# Side-chain requirements of a nanobody directed at a TetR family regulator

The surface covered by the binder is largely helical, with small and hydrophobic side chains lying among histidines and acidic residues. It belongs to a TetR family transcriptional regulator from Streptomyces, and the binder is a 120-residue nanobody. All structures and binding effects described here are predicted by computation rather than measured.

Target sequence: MGTTATQQSLWDRSRQAVVASIFDTAMRLFAEQGYEATTIAQIAKEAGISQRSLFRYFGTKEDIVCGEQEEHGELLRAAVEAQPAAATPWQALRAGFEALMDAHGSPEQLLEITSLIFGTPSLRARYFQKRLRWQELVLPAVTARMAAGEGPVSEVRAAAVVATVFACVDAATEAWVRSGGRTDLASLYDEALAAVRG

Starting nanobody: QVQLQESGGGLVQPGGSLRLSCAASGSIDSINVMGWYRQDPGKGRELVALILRSGLTYYAGSVKGRFTISRDNAKNTVYLEMSSLKPEDTAVYYCNALRLLFGGGALNFWGQGTQVTVSS

Here is the predicted structure of the unmutated complex.
């Protein structure tokens, strides 16, 4: 008689299976026919659900790829917090981004998804909007690291460091995509940061 | 598509130790983060510990120094070593696997939970 003890677990598995099916279906269709040509109606049909049901999981087509979920930002924050105490805020953020990108898997998969985003105007716009949320989530960790090294830190200074690293990472990523993944992403991060810091 | 099997829970006295295990199977190549959450009745799930694919770890403040998360990539298994257990650690512990959807969003896969009870 263990079935009732797993009721929430069955619901969670069912929901996750639907989300995974929608995402995987969408990514396949995007690869086959392009992002712009793929409609919510097509995704729902191919995933075997109604459009109304799909909207319970994703508010827009953009949300399927560039959803506003806190997990990436919280993970970046955790990665920054895990860096050695001696690492500067710049070094900690730089290493945090590298760790997060390593967590995403192979460079080929990362290049494919990033190319889709940067090559699709609506996805690119949504991606940068989402990056603002990540900055908010990581800011306390950066502020704490700066305070430990310098004492009380002005709010604008911590925010400026965070925003600057994000801009450098995004510029480096776009250059990496344009090269078709042939340049080294870590070297591009370092180049972008050096251009700003001096 | 991802299945998580927890084991190792049980009843222990305050100050005792337990080791939780979580074996992952299925479409695990896309899993980016694994970790442990816990839940008291009537409350939301609380993060306990995370381990990233890169090996970086993070702990909630309430367990830092007492709990250790580790991962055996060859077995696709994550462990939570719990020591110096307190009655406040009593909860159902859930294994979590996180598939990051690049650009934003994530899929959370959960195990069925294992009860940890710390009682004198």
């Amino acid at each position: 008689m263990g079935t009732t003890a797993t009721q929430q677990s069955l619901w969670d598995r069912s929901r996750q299976a639907v989300v995974a099916s929608i995402f995987d279906t969408a990514m396949r269709l995007f690869a086959e026919q392009g992002y712009e040509a793929t409609t919510i109606a097509q995704i729902a049909k191919e995933a075997g659900i109604s459009q109304r049901s799909l909207f319970r999981y994703f508010g827009t087509k953009e949300d399927i790829v560039c959803g506003e979920q806190e997990e990436h930002g919280e993970l970046l924050r955790a990665a920054v917090e895990a860096q050695p105490a001696a690492a500067t805020p710049w070094q900690a953020l730089r290493a945090g981004f590298e760790a997060l990108m390593d967590a995403h898997g192979s460079p080929e998969q990362l290049l494919e998804i990033t190319s889709l985003i940067f090559g699709t105007p609506s996805l690119r716009a949504r991606y940068f909007q989402k990056r603002l949320r990540w900055q908010e989530l990581v800011l306390p960790a950066v502020t704490a690291r700066m305070a430990a090294g310098e004492g009380p830190v002005s709010e604008v200074r911590a925010a400026a460091v965070v925003a600057t690293v994000f801009a450098c990472v995004d510029a480096a990523t776009e250059a990496w995509v344009r090269s078709g993944g042939r340049t080294d992403l870590a070297s591009l991060y370092d180049e972008a940061l050096a251009a700003v810091r001096g | 598509q991802v299945q998580l099997q927890e084991s190792g829970g049980g009843l222990v006295q305050p100050g005792g130790s337990l080791r939780l295990s979580c074996a992952a199977s299925g479409s695990i190549d896309s899993i980016n983060v694994m970790g442990w959450y816990r839940q008291d009745p009537g409350k939301g799930r609380e993060l306990v510990a995370l381990i990233l694919r890169s090996g970086l770890t993070y702990y909630a403040g309430s367990v830092k120094g007492r709990f250790t998360i580790s991962r055996d990539n060859a077995k696709n298994t994550v462990y939570l070593e719990m020591s110096s257990l307190k009655p406040e650690d009593t909860a159902v512990y859930y294994c979590n696997a996180l598939r990051l959807l690049f650009g934003g969003g994530a899929l959370n896969f959960w195990g069925q939970g294992t009860q940890v009870t710390v009682s004198s």

Numbering runs sequentially along each chain, without an antibody scheme. Initially, the binder's CDR1 and CDR2 loops rest on target Leu75, Ala78, Ala79 and Ala103, while CDR3 reaches from target Gln16 to the region around His72 and His104. Each variant is built on the reference, the best design so far, and its substitutions are carried forward only if it improves on that design.

## 1. Glycine 104 to leucine

Changing glycine 104 to leucine yields a binder predicted to grip the target less firmly than the reference. The CDR3 glycine only grazes target Val65, Gly67 and His72, whereas leucine lies against Val65 and Ile113 and forms backbone hydrogen bonds with Cys66 and Gln69. These added contacts do not explain the loss, though the loop may need glycine's flexibility.

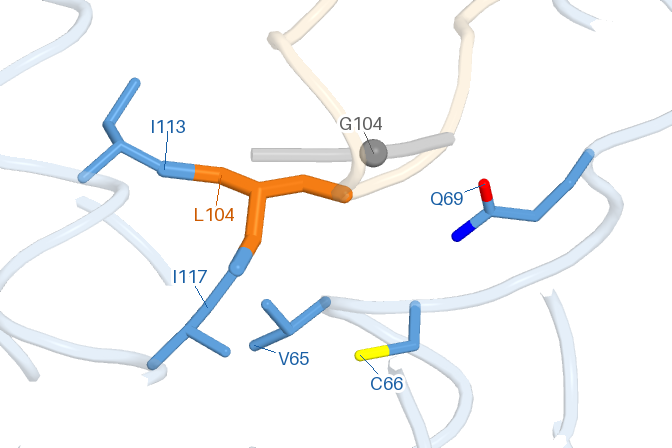
Binder glycine 104 (gray, overlaid on the new pose) to leucine (orange), with target Val65, Cys66, Gln69 and Ile113 (blue). Only one of the repeated predictions is pictured each time, with dashes for its possible hydrogen bonds; the text counts only contacts that most of the models share.

## 2. Tyrosine 58 to proline

The predicted effect of tyrosine 58 to proline on affinity is beneficial, and this variant becomes the reference. Tyrosine touches target Ala78, while proline also reaches Ala82. A compact ring in CDR2 plausibly fits these small helical residues better.

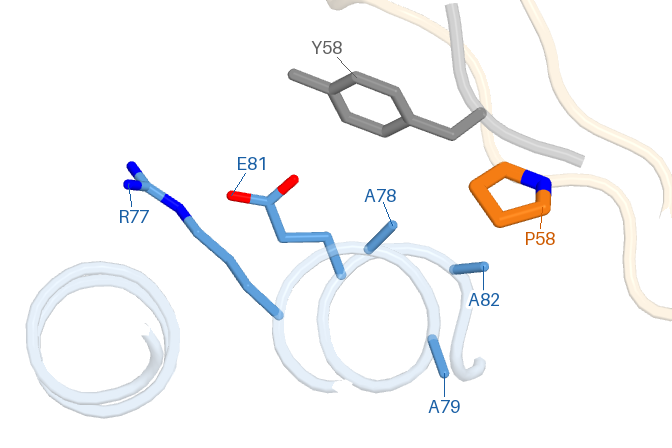
Tyrosine 58 to proline, beside target Ala78 and Ala82.

## 3. Valine 33 to serine

The binder bearing valine 33 to serine is predicted to underperform the reference. The CDR1 valine rests against target Leu75, which serine scarcely reaches. Neighbouring contacts rearrange, but apparently cannot compensate for the lost hydrophobic partner.

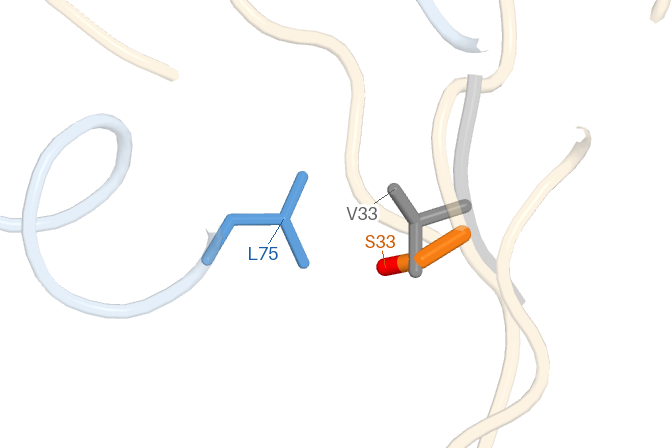
Valine 33 to serine, beside target Leu75.

## 4. Arginine 99 to lysine

The computed outcome of arginine 99 to lysine is a loss of binding. The CDR3 arginine forms a salt bridge with target Asp24, whereas lysine makes no stable contact. Since the charge is conserved, arginine's reach and hydrogen-bonding geometry probably matter.

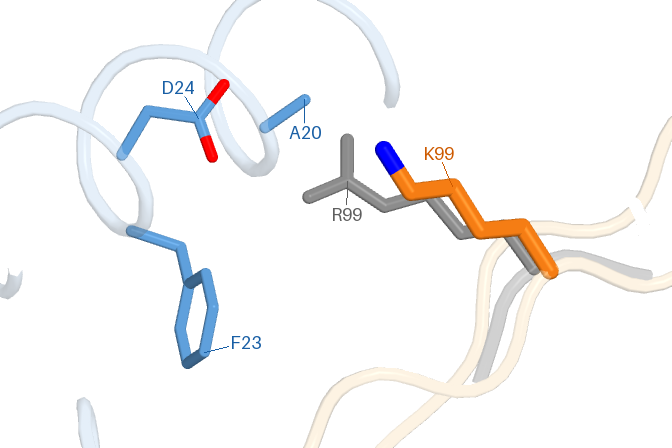
Arginine 99 to lysine, near target Ala20, Phe23 and Asp24.

## 5. Leucine 101 to isoleucine

Within CDR3, changing leucine 101 to isoleucine decreases predicted affinity. Both isomers contact target Phe23, and isoleucine also shows a backbone hydrogen bond to His72. The contacts leave the loss unexplained, although branching nearer the backbone may fit less well.

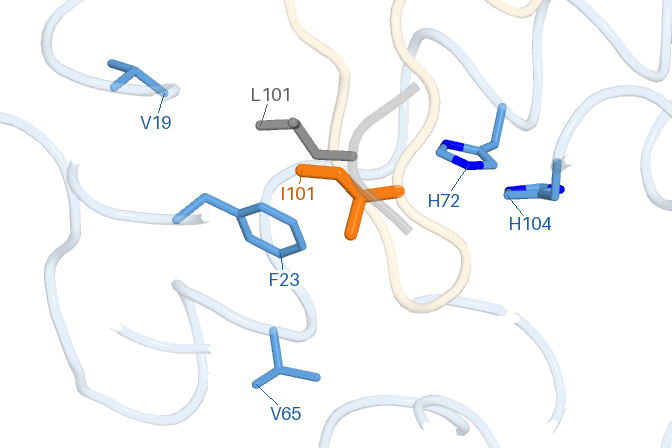
Leucine 101 to isoleucine, with target Val19, Phe23 and His72.

## 6. Leucine 107 to valine

Changing leucine 107 to valine yields a binder expected to hold the target just as firmly as the reference, which is retained. Both CDR3 side chains cover target Gln16, Val19 and Ala20, suggesting that this patch accepts a shorter hydrophobic group.

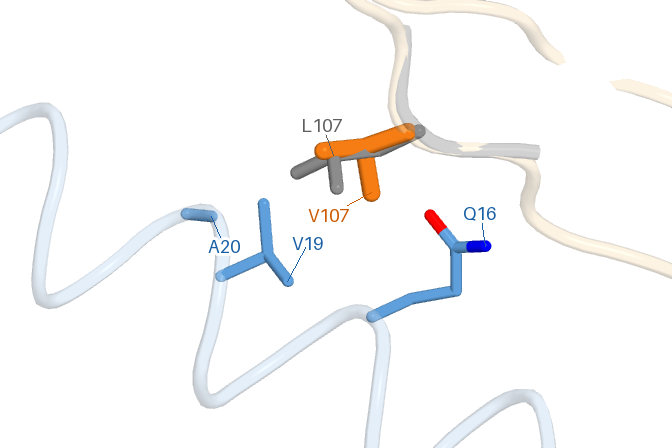
Leucine 107 to valine, against target Gln16, Val19 and Ala20.

## 7. Leucine 101 to asparagine

The modelled effect of leucine 101 to asparagine on affinity is strongly detrimental. Asparagine still meets target Phe23 and bonds through its backbone to His72, but binder Arg53 loses target Ala103, and binder Leu98 loses target Leu75. Burying a polar amide against phenylalanine probably costs hydration that the contact cannot repay.

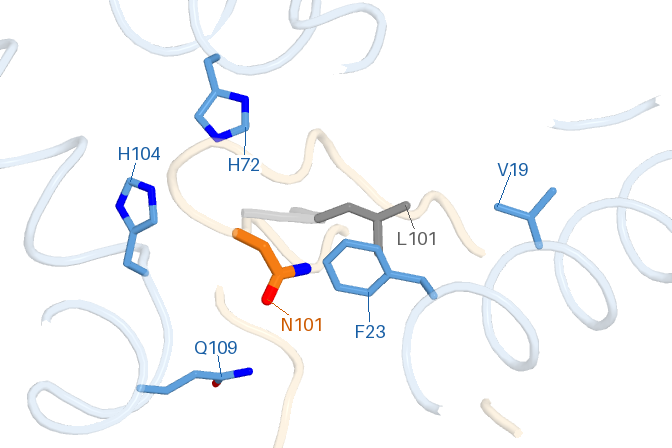
Leucine 101 to asparagine, with target Val19, Phe23 and His72.

## 8. Leucine 100 to lysine

The binder bearing leucine 100 to lysine falls far below the reference in the predictions. The CDR3 leucine sits among target His72, Leu75 and His104, whereas lysine merely brushes Ala103 and Gln109. The binder moves and sheds contacts in CDR1 and CDR2, consistent with a site that tolerates charge poorly.

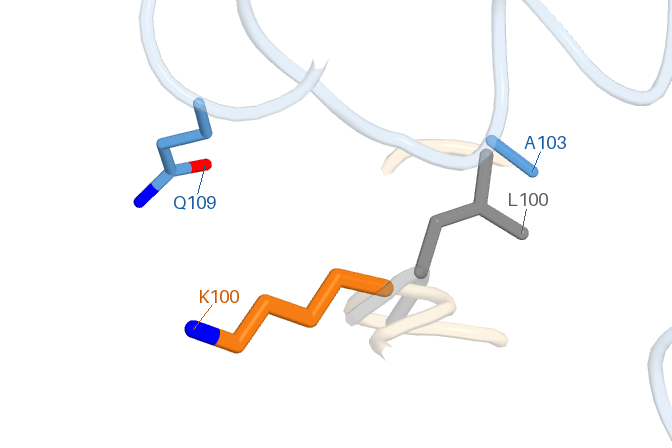
Leucine 100 to lysine, with the old binder overlaid on the new pose, near target Ala103 and Gln109.

## 9. Substitutions at positions 53, 54 and 56

The computed outcome of arginine 53 to aspartate, serine 54 to leucine and leucine 56 to arginine is a large loss of binding. In the reference, these CDR2 residues together cover target Ala79, Ala82, Ala99, Ala103 and Gly105. The variant cannot be placed reliably on the target, so its contacts are unknown and no single substitution can be blamed.

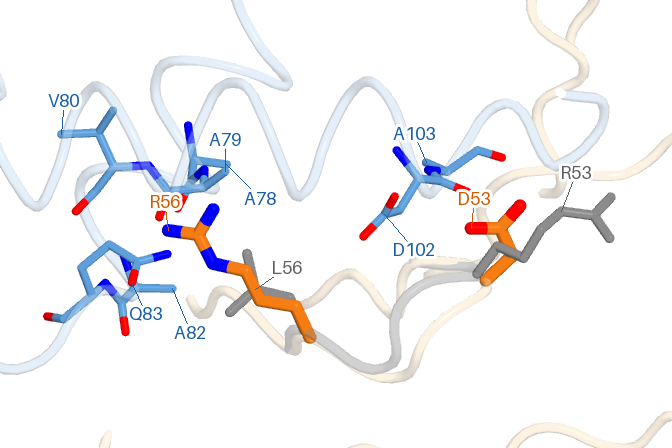
Arginine 53 to aspartate and leucine 56 to arginine, superimposed on the earlier pose near target Ala79, Ala82 and Ala103.

## 10. Leucine 101 to phenylalanine

Within the binder, changing leucine 101 to phenylalanine increases predicted affinity, giving a new reference. Phenylalanine keeps the contact with target Phe23, extends to Val19 and makes a backbone hydrogen bond to His72, while CDR2 gains contacts with target Ala99 and Asp102. Taken with isoleucine and asparagine, this suggests a preference for a larger hydrophobic surface of suitable shape.

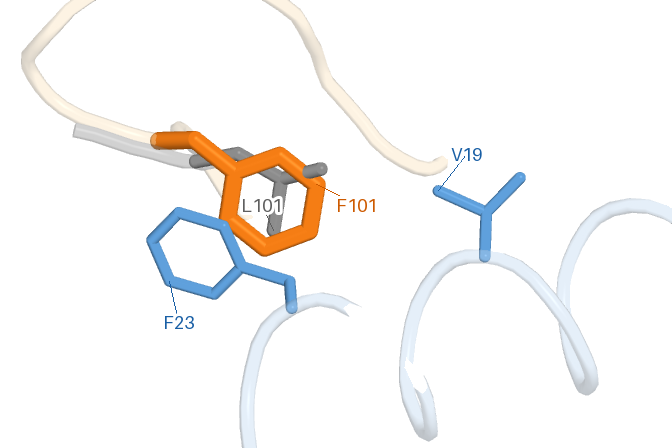
Leucine 101 to phenylalanine, against target Val19 and Phe23.

## 11. Asparagine 108 to phenylalanine

Changing asparagine 108 to phenylalanine yields a binder with a weaker modelled grip than the reference. The CDR3 backbone keeps its hydrogen bond to target Gln16, and the ring meets Glu71. However, binder Leu98 and Leu100 both lose target Leu75, which may outweigh the new contact.

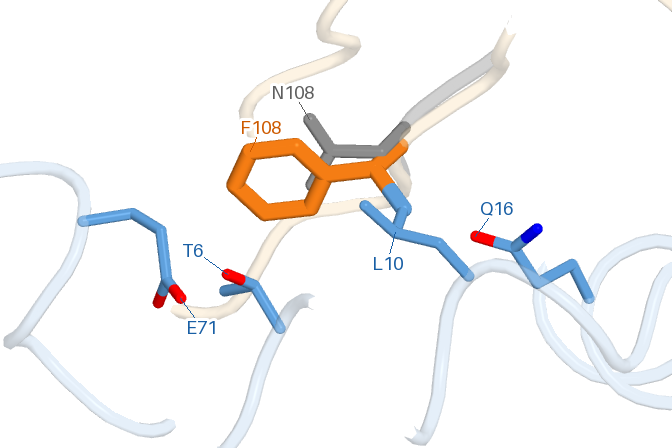
Asparagine 108 to phenylalanine, near target Gln16 and Glu71.

## 12. Substitutions at positions 98, 100 and 106

The predicted effect of leucine 98 to aspartate, leucine 100 to phenylalanine and alanine 106 to asparagine is strongly detrimental. Binder Phe100 keeps leucine's partners and adds target Glu71 and Ala103, but binder Asp98 loses target Leu75, Asn106 only skims target Glu71, and the nanobody is displaced. Repulsion between the aspartate and Glu71 may contribute, although this variant cannot separate the effects.

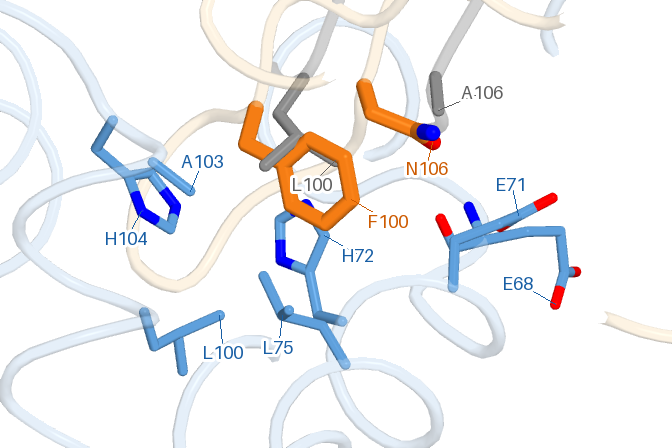
Leucine 100 to phenylalanine and alanine 106 to asparagine, with target Glu71, His72, Leu75 and His104.

## 13. Leucine 100 to serine

The binder bearing leucine 100 to serine is predicted to underperform the reference by a wide margin. Packing against target His72, Leu75 and His104 gives way to hydrogen bonds with His72 and the Ala103 backbone, and the binder repositions. As with lysine, a polar group seems unable to replace hydrophobic bulk.

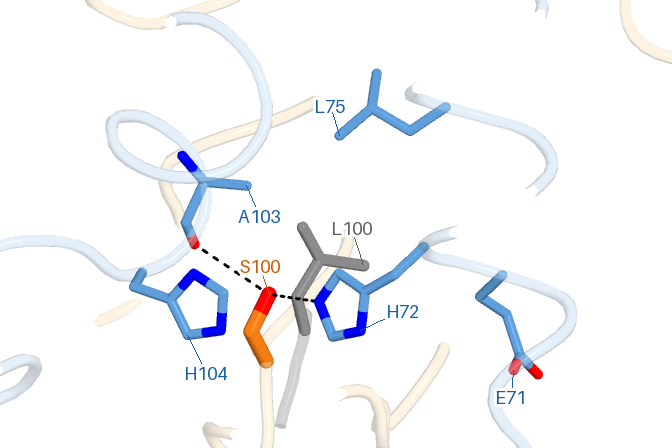
Leucine 100 to serine, among target His72, Leu75, Ala103 and His104.

## 14. Leucine 107 to glutamate

The expected outcome of leucine 107 to glutamate is a large loss of binding. Glutamate abandons target Val19 and Ala20 and hardly reaches Gln16, and the binding orientation changes. Because valine is tolerated, charge on this nonpolar patch is the likely cause.

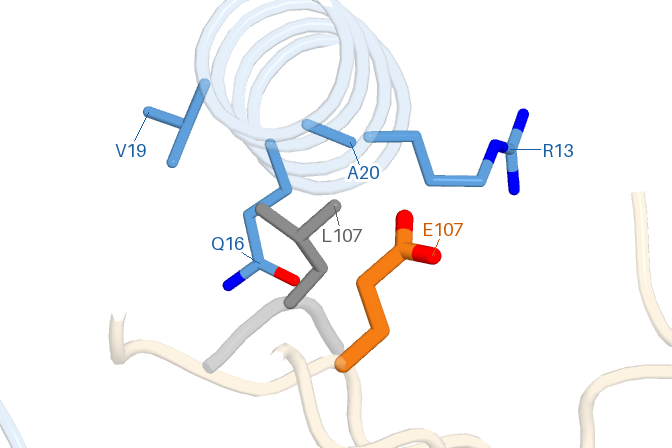
Leucine 107 to glutamate, near target Gln16, Val19 and Ala20.

## 15. Substitutions at positions 100, 103 and 108

Within CDR3, changing leucine 100 to methionine, glycine 103 to tyrosine and asparagine 108 to tyrosine greatly decreases predicted affinity. In an altered pose, binder Met100 exchanges target His104 for Glu71, which binder Tyr108 also touches. Binder Tyr103 reaches target Ile117 but lacks glycine's backbone hydrogen bonds to Gly67 and Gln69. Any of these changes could contribute.

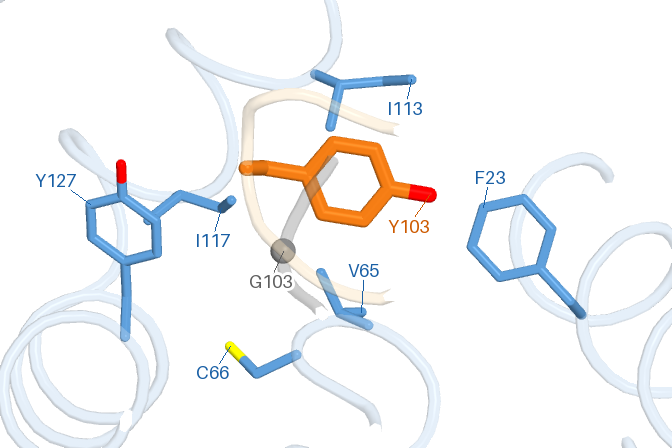
Glycine 103 to tyrosine, with target Val65, Ile113, Ile117 and Tyr127.

## 16. Substitutions at positions 54, 58 and 103

Combining serine 54 to arginine, proline 58 to isoleucine and glycine 103 to tryptophan yields a binder predicted to grip more firmly, and it becomes the reference. As the nanobody resettles, its Arg54 leaves target Ala99, meets Gly105 and forms backbone hydrogen bonds with Asp102, while its Ile58 trades target Ala78 and Ala82 for Ala79.

Binder Trp103 preserves glycine's backbone bonds to target Gly67 and Gln69. Its indole lodges among target Gln69, His72, His104, Leu110, Ile117, Tyr127 and Trp134, and hydrogen-bonds to Thr114. Filling this largely hydrophobic pocket plausibly helps, but no variant isolates its contribution.

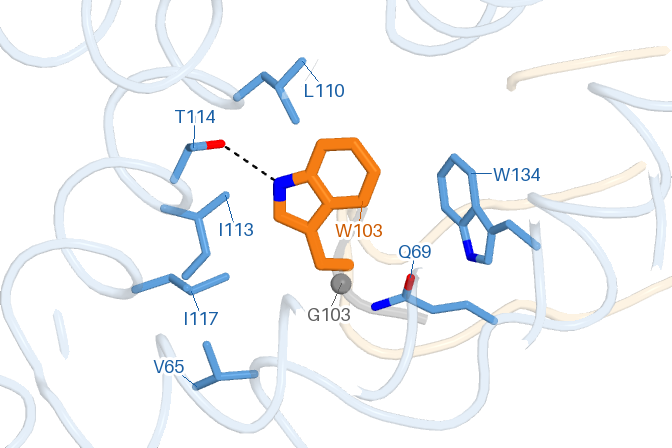
Glycine 103 to tryptophan, among target Gln69, Leu110, Thr114, Ile117 and Trp134.

## What the predictions favor

The best design is variant 16, which carries Arg54, Ile58, Phe101 and Trp103 and is predicted to bind far better than the starting nanobody, with a confidently modelled interface.

Final nanobody: QVQLQESGGGLVQPGGSLRLSCAASGSIDSINVMGWYRQDPGKGRELVALILRRGLTIYAGSVKGRFTISRDNAKNTVYLEMSSLKPEDTAVYYCNALRLFFWGGALNFWGQGTQVTVSS

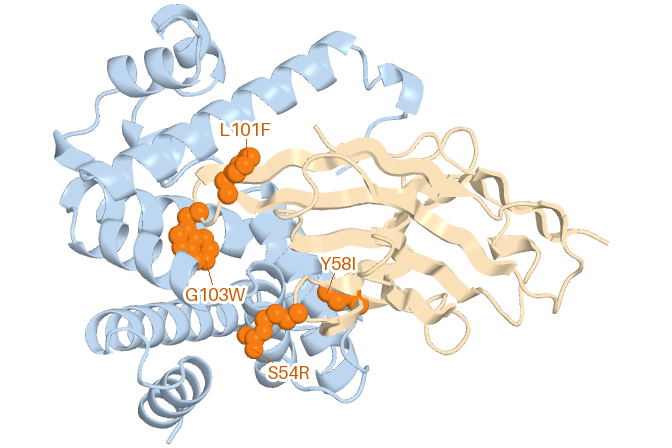
The final complex, with the target pale blue, the binder pale orange and side chains differing from the start as orange spheres.

The predictions favor an interface carried mainly by CDR3: leucine at binder position 100, phenylalanine at 101, leucine or valine at 107, and arginine at 99 to pair with target Asp24. They also favor tryptophan at 103 in combination with Arg54 and Ile58, and the retention of binder Val33, Gly104 and Asn108. They most clearly disfavor polar or charged side chains at 100, 101 and 107, and the combined CDR2 change to Asp53, Leu54 and Arg56.